# Shaping a minibinder against a bacterial AbiEii/AbiGii toxin

A lone phenylalanine, set among proline-containing loops, was the only aromatic residue at the site studied here. The target was a bacterial nucleotidyl transferase of the AbiEii/AbiGii toxin family, and the binder was an 85-residue helical protein.

Target sequence: MRYRSAGAFRQALEERLRNQSLGTNQTLTRLRKMVAFDRFLARLAKQEPETWIIKGGFALQLRLGDRARTTKDIDVAVTESLTQEETTTRLREAASLDRRDWFEFEVGEPTEAATGAPARGLRFPIQCLLDGRSFEPFHVDVGFGDPILDTPEKITGPRILDFAGIVPATVRCYPLTTQIAEKLHAYTREYAGGPTSRARDLADIVLAASLTAFSGLKLRRAIEATFQARGTHPIPERMPEPPIRLSASYRKLARELDLPWPTVKEAGVAAADFLNPVLKNNTARKWDPAAWKWK

Starting binder: MSESDLEFIRRRAANYFANASYLVLSLLESGSEDAGDFLEELSQIDLSDFSGDGEKALKALKRLAKIFRKYLKRYWKAEEEAEER

Folding the sequences together gives this model.
């Protein structure tokens, strides 16, 4: 930590974030959330590095950087068999840890959260304080959901705090196979959310497919496990064509993120090329994101 | 322990059992004896513990989760070794 007071640190940080928001497409709120999330997650990782696994939109944002949509909340899964009371206690203990970054966190009383998993989740309001004032409040959704079949990935956050001598958090994240499976389940569920939510799921699938190679077997197993655990509908035999009602929401998202698939039809074709060989349970072995095909 | 807590425990247990078949398949691909050992340890869980006393149900859930995590870690390690080859 290169700043001797919280006030000096906050002044320098706010100026840097403001300047960065003016020079890029990132809003000031997005940048503040990135900082607040990094400092909170650094506390979770210090407490017990294997207990908390990051999932959902923020886990994808860590992989995609600027190509990812803005995430408002942190979703985590608990890898141990904890009660709701034990979870609350551990989260509060982690949040109270000092990381020599001048941030302070207050964990409020949880409410129930809908997580899609069979077990109910907890939603915690988090106050993030810097120099005795609110910096960026957010929520943490804790799921007690599916066992993770593939190896969680360690991801180091962006180096947004290097100027202050703060090392970014390294966290364990849901495997991309599980994230794709969850997005496919949400996307294919009848009446599961509106056009904006479904457009986001479609975009997230094709962006995830652009990141890395995949084992077809591991992706199929993640899809089977996710659909079995949630139990709302069967695995589709093919990726459905995007409904026309998604077009406006998807186009807006594609423009905001400068996506390689500017229309919902193009994204739908890309998603089908990626998923259909796995959904038909044929000999899809290894995904090549550069060639956009299975080998 | 409340009725709400007991239902929460039962739902988590059901989720572990629902995914046991997928872990068995994954273990079969990674090693010859891990799938059998996993099923044997699972068989030691007394399912009636989830029907009654919330303290028994919680203890059974923690044991179930520990067994599942043990064999999931073995699968992860075997997959990492296979990818290095």
């Amino acid at each position: 930590m290169r700043y001797r007071s919280a006030g000096a640190f906050r002044q320098a940080l706010e100026e840097r974030l403001r300047n960065q928001s003016l020079g890029t497409n990132q809003t000031l709120t997005r940048l503040r959330k990135m900082v607040a999330f990094d400092r909170f997650l650094a506390r979770l990782a210090k407490q017990e590095p294997e207990t908390w696994i990051i999932k959902g939109g923020f886990a994808l944002q860590l992989r995609l950087g600027d190509r990812a949509r803005t995430t408002k909340d942190i979703d985590v899964a608990v890898t141990e068999s904890l009660t709701q009371e034990e979870t609350t206690t551990r989260l509060r203990e982690a949040a109270s840890l000092d990381r020599r970054d001048w941030f302070e966190f207050e964990v409020g009383e949880p409410t129930e959260a809908a997580t899609g998993a069979p077990a109910r989740g907890l939603r915690f309001p988090i106050q993030c304080l810097l120099d005795g004032r609110s910096f960026e409040p957010f929520h943490v959704d804790v799921g007690f959901g599916d066992p993770i079949l593939d190896t969680p990935e360690k991801i180091t956050g962006p180096r947004i705090l290097d100027f202050a001598g703060i090392v970014p958090a390294t966290v364990r994240c849901y495997p991309l196979t599980t994230q794709i499976a969850e997005k496919l389940h949400a996307y294919t569920r009848e009446y599961a959310g509106g056009p904006t939510s479904r457009a986001r799921d479609l975009a997230d699938i094709v962006l995830a497919a652009s990141l890395t190679a995949f084992s077809g077997l591991k992706l199929r197993r993640a899809i089977e496990a996710t659909f079995q655990a949630r139990g709302t509908h069967p695995i589709p035999e093919r990726m459905p064509e995007p409904p026309i009602r998604l077009s406006a929401s998807y186009r807006k998202l594609a423009r905001e993120l400068d996506l390689p698939w500017p229309t919902v039809k193009e994204a739908g074709v890309a998603a089908a090329d990626f998923l259909n060989p796995v959904l038909k349970n044929n000999t899809a072995r290894k995904w090549d994101p550069a060639a956009w095909k299975w080998k | 322990m409340s009725e709400s807590d007991l239902e929460f425990i039962r739902r988590r247990a059901a989720n572990y059992f629902a995914n046991a078949s997928y872990l068995v398949l994954s273990l079969l691909e990674s090693g010859s004896e891990d799938a059998g050992d996993f099923l044997e340890e699972l068989s030691q869980i007394d399912l009636s513990d989830f029907s009654g006393d919330g303290e028994k149900a919680l203890k059974a859930l923690k044991r179930l989760a520990k067994i599942f995590r043990k064999y999931l870690k073995r699968y992860w390690k075997a997959e990492e070794e296979a990818e290095e080859r």

All structures and binding outcomes here were computed predictions, not experimental measurements. Each round mutated the current lead, initially the starting binder, and the result was compared with it. Mutated residues are the binder's, and the partners they touch are the target's.

## Round 1: Glu80 to Arg

This mutation reversed a charge in helix 4 of a binder that had no reliable docked position. The modelled interaction was essentially unchanged. Placement remained uncertain, and Glu80 stayed.

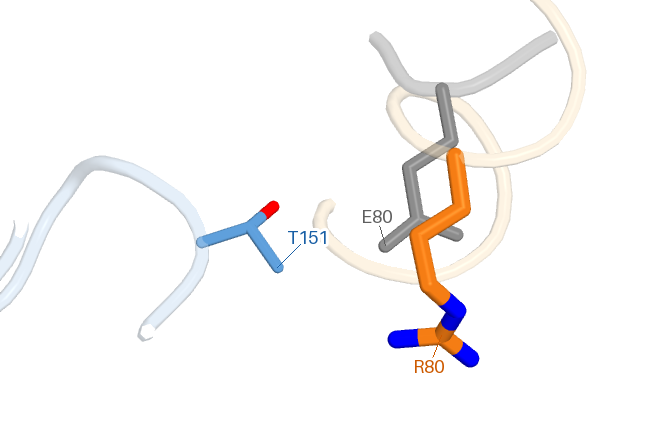
Glu80 to Arg near target Thr151, with the old side chain gray, the new one orange and the target blue. The close-ups each come from a single predicted structure, whose polar contacts are dashed; the discussion ignores those that don't recur across predictions.

## Round 2: Arg11 to Tyr, Arg12 to Glu

Neither helix 1 arginine had an assignable partner. Replacing both left the modelled interaction about the same. No dependable pose emerged, and the pair was dropped.

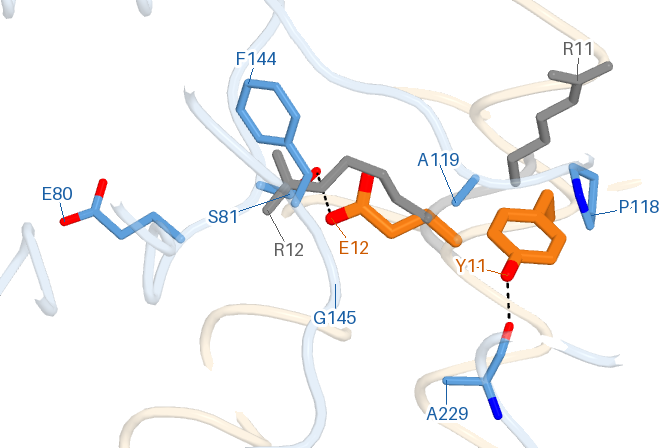
Arg11 to Tyr and Arg12 to Glu, with target residues including Ser81, Pro118 and Phe144.

## Round 3: Leu72 to Phe

An aromatic ring replaced a helix 4 leucine whose contacts were unknown. The modelled interaction got weaker, so Leu72 stayed. Without a trustworthy pose, the cause was unclear.

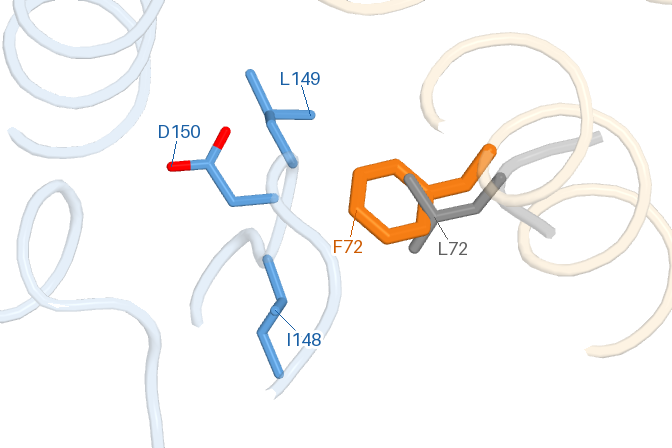
Leu72 to Phe beside target Ile148, Leu149 and Asp150.

## Round 4: Leu25 to Gln, Glu79 to Ser

Neutral polar residues went into helices 1 and 4, at positions without established contacts. They made little difference to the modelled interaction. Docking stayed unresolved, and neither was kept.

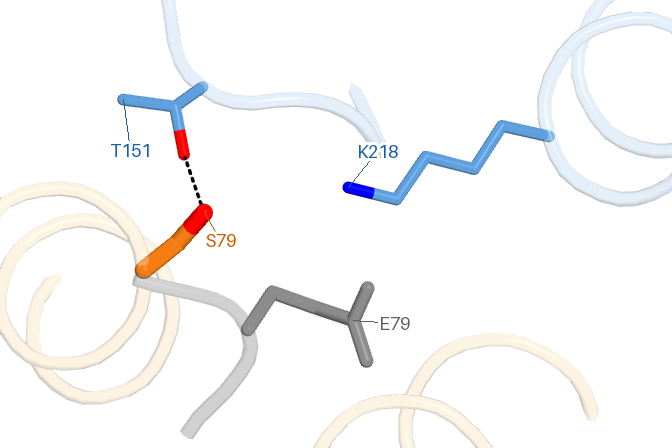
Glu79 to Ser near target Thr151 and Lys218.

## Round 5: Tyr22 to Ile, Ser26 to Asp

Helix 1 lost a ring and gained an acid, again where no partners could be assigned. A weaker modelled interaction followed. There were no reliable contacts to explain it, and both mutations were discarded.

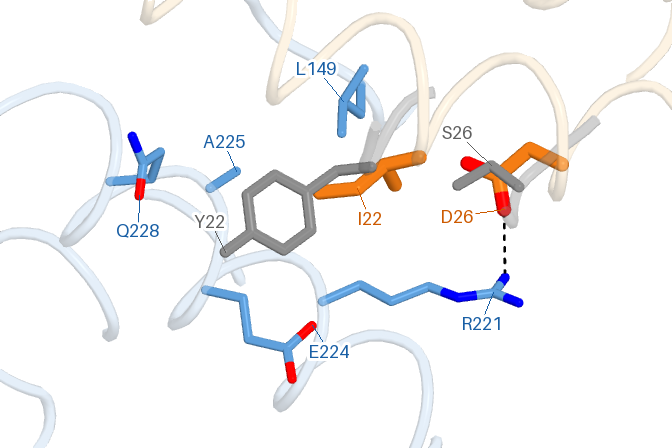
Tyr22 to Ile and Ser26 to Asp, with target residues including Leu149, Arg221 and Glu224.

## Round 6: Asn19 to Met

Asn19, in helix 1, had no defined partner either. With methionine there, the modelled interaction got stronger, and this variant became the current lead. The binder now docked convincingly, with Met19 against target Leu149 and Ala225. A flexible nonpolar chain probably suited that hydrophobic patch better than an amide, which is costly to withdraw from water.

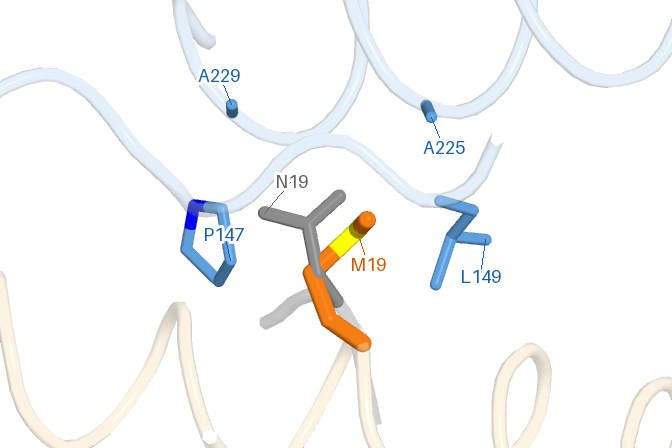
Asn19 to Met among target Pro147, Leu149, Ala225 and Ala229.

## Round 7: Leu25 to Arg, Arg69 to Ser

Leu25 had only grazed target Arg221. Arg69, in helix 4, had hydrogen-bonded to Thr79 and formed a salt bridge with target Glu80. The modelled interaction strengthened, and both mutations were carried forward.

Arg25 found no lasting partner, while Ser69 kept the Thr79 hydrogen bond. Binder Lys73 lost its salt bridge to target Glu50, but binder Phe8 and Ile9 gained packing on target Pro118, and binder Ser4 a backbone hydrogen bond to Arg120. The smaller serine may have let the helices settle differently, though neither mutation was tested alone.

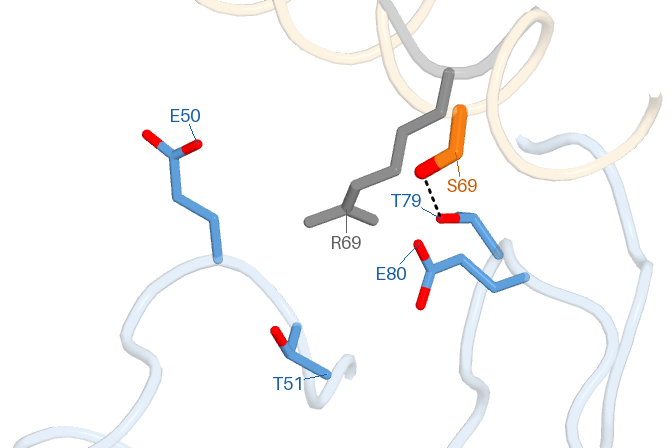
Arg69 to Ser beside target Glu50, Thr51, Thr79 and Glu80.

## Round 8: Lys62 to Tyr, Phe68 to Trp

In helix 4, Lys62 had paired with target Glu86, and Phe68 had rested on Pro147. These mutations weakened the modelled interaction and were dropped. Trp68 still met Pro147, while Tyr62 traded the salt bridge for packing on Ser81 and Thr83. Binder Ile9 and Leu58 left target Pro118, suggesting that the added bulk disturbed the fit.

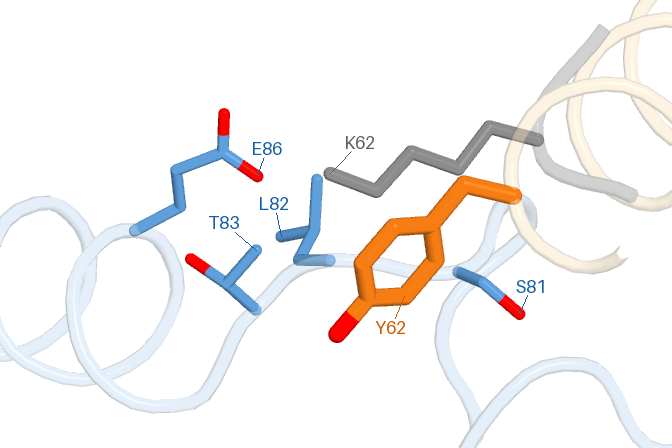
Lys62 to Tyr near target Ser81, Leu82, Thr83 and Glu86.

## Round 9: Asp5 to Glu, Glu79 to Thr

Asp5, in helix 1, had touched target Ala117 and formed a salt bridge with Arg120, whereas Glu79 only brushed Thr151. The modelled interaction came out weaker, and the current lead stood. Thr79 of the binder skimmed target Lys218, and Glu5 lay near the like-charged Glu85. Exchanging attraction for repulsion plausibly contributed.

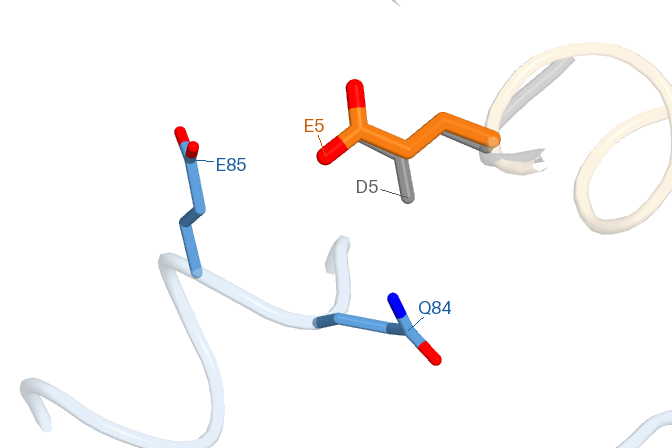
Asp5 to Glu near target Gln84 and Glu85, with the old binder laid onto the new pose.

## Round 10: Phe8 to Trp, Ala65 to His

Phe8 had lain against target Pro118 and Arg120, and Ala65, in helix 4, against Glu80 and Ser81. Enlarging both gave a weaker modelled interaction, so neither was retained. Trp8 reached Ala119 and Phe144, and His65 hydrogen-bonded to the target backbone from Thr79 to Ser81. However, binder residues 8 and 9 both left Pro118, a loss that may have outweighed those gains.

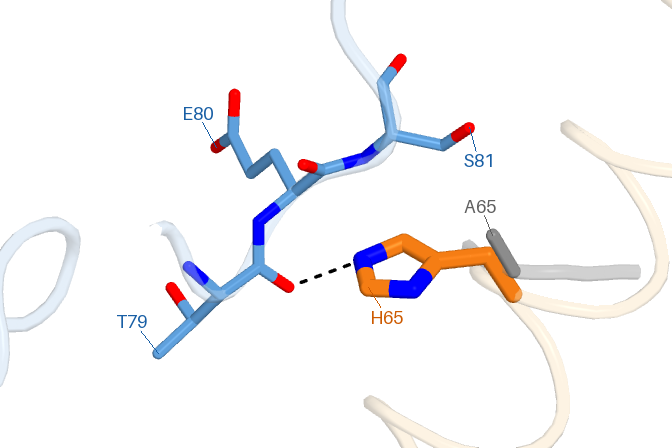
Ala65 to His against target Thr79, Glu80 and Ser81.

## Round 11: Leu61 to Ile

Leu61, in helix 4, had spanned target Ser81 and Pro118. The modelled interaction weakened with its isomer, and leucine stayed. Ile61 scarcely reached Ser81, and Pro118 lost its contacts with binder residues 9, 58 and 61. Isoleucine branches nearer the backbone and probably could not fill the same space.

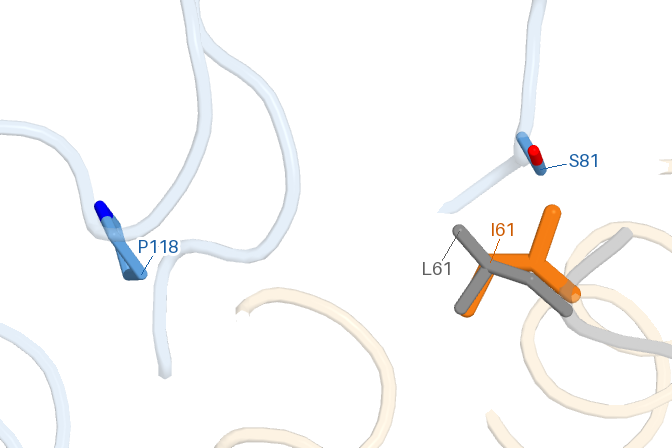
Leu61 to Ile beside target Ser81 and Pro118.

## Round 12: Arg12 to Trp, Glu80 to Met

Arg12 had hydrogen-bonded to target Ser81 and the Ala119 backbone while lying on Phe144. Binder Glu80 had touched Thr151 and paired with Arg172. The modelled interaction became far weaker, and the variant was set aside. It had no credible pose, perhaps because polar anchors on both helices were removed together.

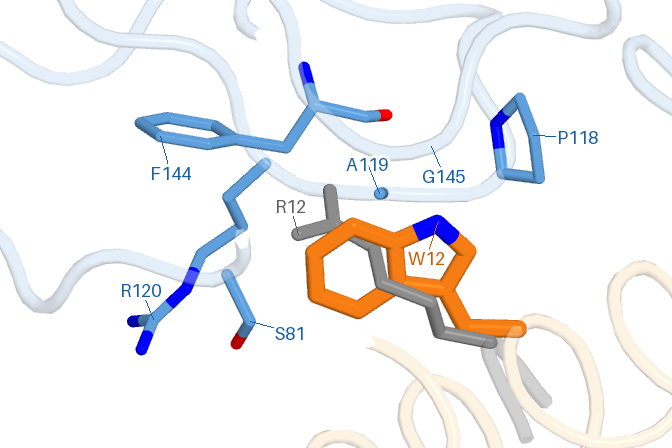
Arg12 to Trp, with target residues including Ser81, Ala119 and Phe144.

## Round 13: Trp76 to Val, Glu80 to Asp

Trp76, in helix 4, had covered target Ile148, Thr151 and Pro152 and hydrogen-bonded to the Ile148 backbone. Binder Glu80 still had its Arg172 salt bridge. Shortening both sharply weakened the modelled interaction, and neither mutation survived. Reliable docking was lost. Valine could supply neither the broad surface nor the side-chain hydrogen bond of tryptophan, although Asp80 may have shared responsibility.

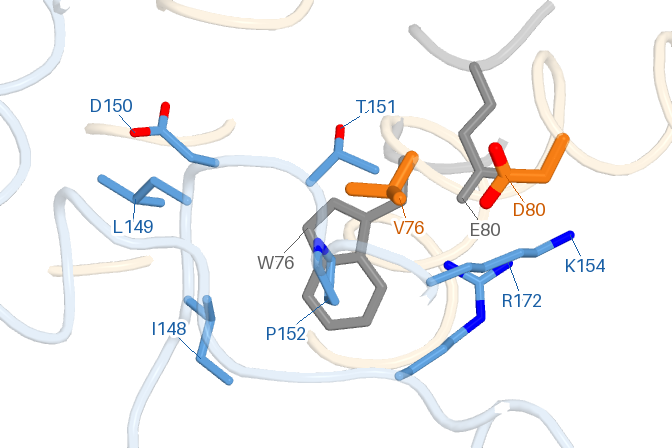
Trp76 to Val and Glu80 to Asp, laid onto the earlier pose, with target residues including Ile148, Pro152 and Arg172.

## Round 14: Leu72 to Ile, Glu80 to Arg

Leu72 had rested on target Ile148, and binder Glu80 on Thr151 and Arg172. This pair produced a stronger modelled interaction and joined the current lead.

Ile72 touched target Thr79. Arg80 formed a salt bridge with Glu50 and hydrogen-bonded to the Pro152 backbone, despite lying near the positive Arg172. Binder Tyr16, Tyr22 and Trp76 also gained contacts. Arg80 had made no real difference in round 1, so any benefit probably required an already docked binder or the accompanying Ile72.

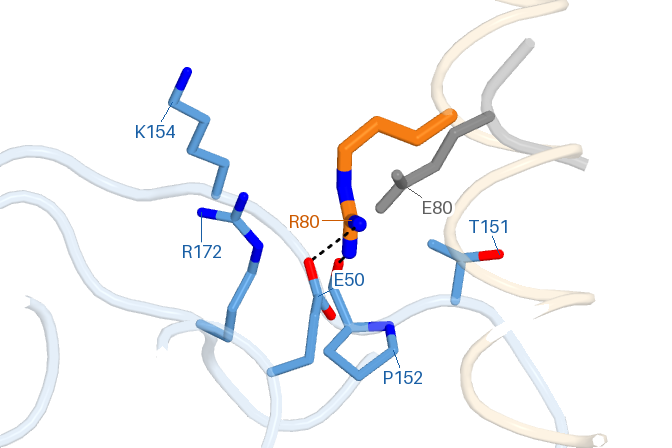
Glu80 to Arg, with target residues including Glu50, Pro152 and Arg172.

## Round 15: Ser26 to Leu

Ser26 had made only glancing contact with target Arg221. Leucine left the modelled interaction much weaker and was rejected. It found no stable partner, while binder Phe8 and Ile9 left target Pro118 and binder Arg12 lost its Ser81 hydrogen bond. The binder apparently shifted, for reasons the local contacts did not reveal.

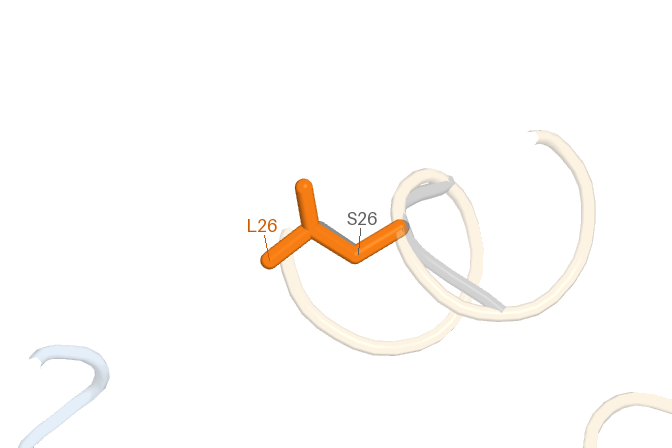
Ser26 to Leu, with the old binder laid onto the new pose and no target residue close enough to draw.

## Round 16: Asp49 to Ala, Ala65 to Ser

Asp49, in helix 3, had no persistent target contact, while Ala65 sat against target Glu80 and Ser81. The modelled interaction grew stronger, and both mutations were kept.

Ala49 also lacked a partner. Ser65 preserved the packing and hydrogen-bonded to the Ser81 backbone, as binder Tyr16 now did too. A small hydroxyl may have suited this loop better than the histidine of round 10, but both were tested alongside other mutations.

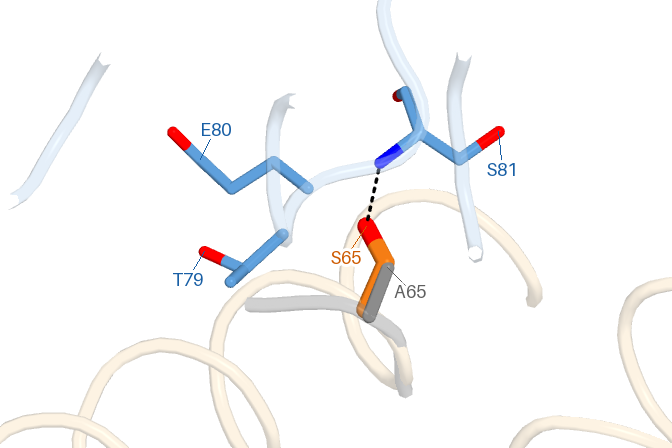
Ala65 to Ser against target Thr79, Glu80 and Ser81.

## Round 17: Lys73 to Leu, Glu79 to Gln

In helix 4, Lys73 had leaned on target Glu50, and Glu79 had lightly touched Thr151 and Lys218. Neutralizing both made the modelled interaction far weaker, so the current lead remained. Leu73 still met Glu50 and Gln79 packed on Thr151, but binder Tyr16 and Leu61 lost hold of target Ser81. Removing charges near oppositely charged target residues may have unsettled the pose.

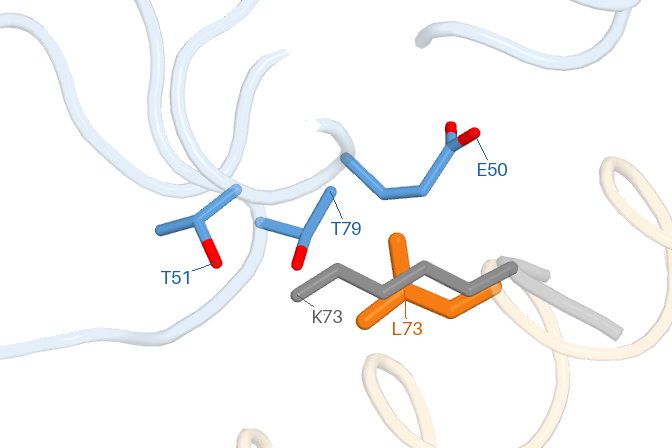
Lys73 to Leu near target Glu50, Thr51 and Thr79.

## What this target wants from a binder

The best design came from round 16, with a confidently placed interface and predicted binding far stronger than at the start. It carried Met19, Arg25, Ala49, Ser65, Ser69, Ile72 and Arg80.

Final binder: MSESDLEFIRRRAANYFAMASYLVRSLLESGSEDAGDFLEELSQIDLSAFSGDGEKALKALKRLSKIFSKYIKRYWKAEREAEER

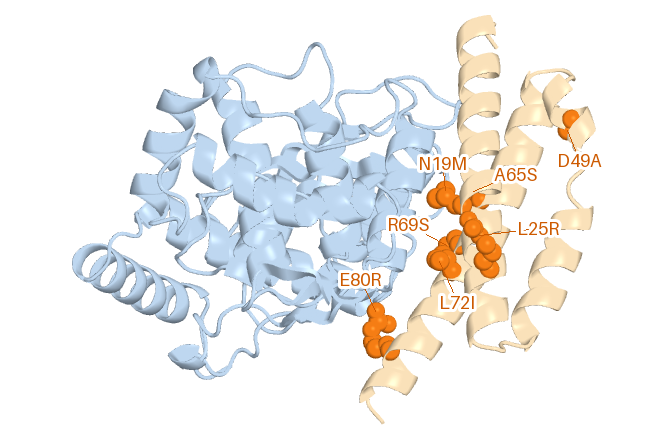
The final complex, with the target pale blue, the binder pale orange and side chains that differ from the start as orange spheres.

The predictions favored nonpolar anchors on helices 1 and 4. Binder Met19 covered target Pro147 and Leu149, Trp76 spread along the loop from Ile148 to Pro152, and Phe8, Ile9, Leu58 and Leu61 gathered around Pro118.

Along the target's loop from Thr79 to Ser81, they favored hydrogen-bonding groups: small serines at binder positions 65 and 69, and the longer Arg12 and Tyr16. Complementary charges completed the interface, with binder Asp5 meeting target Arg120, Glu29 meeting Arg221, Lys62 meeting Glu86 and Arg80 meeting Glu50.

The clearest things to avoid, each tested alone, were isoleucine at binder position 61, leucine at 26 and, before docking was established, phenylalanine at 72. Paired mutations also argued against shrinking Trp76, replacing Arg12 with tryptophan, or neutralizing Lys73 and Glu79. Losing grip on target Pro118 or Ser81 repeatedly accompanied weaker predicted binding, even when new contacts formed elsewhere.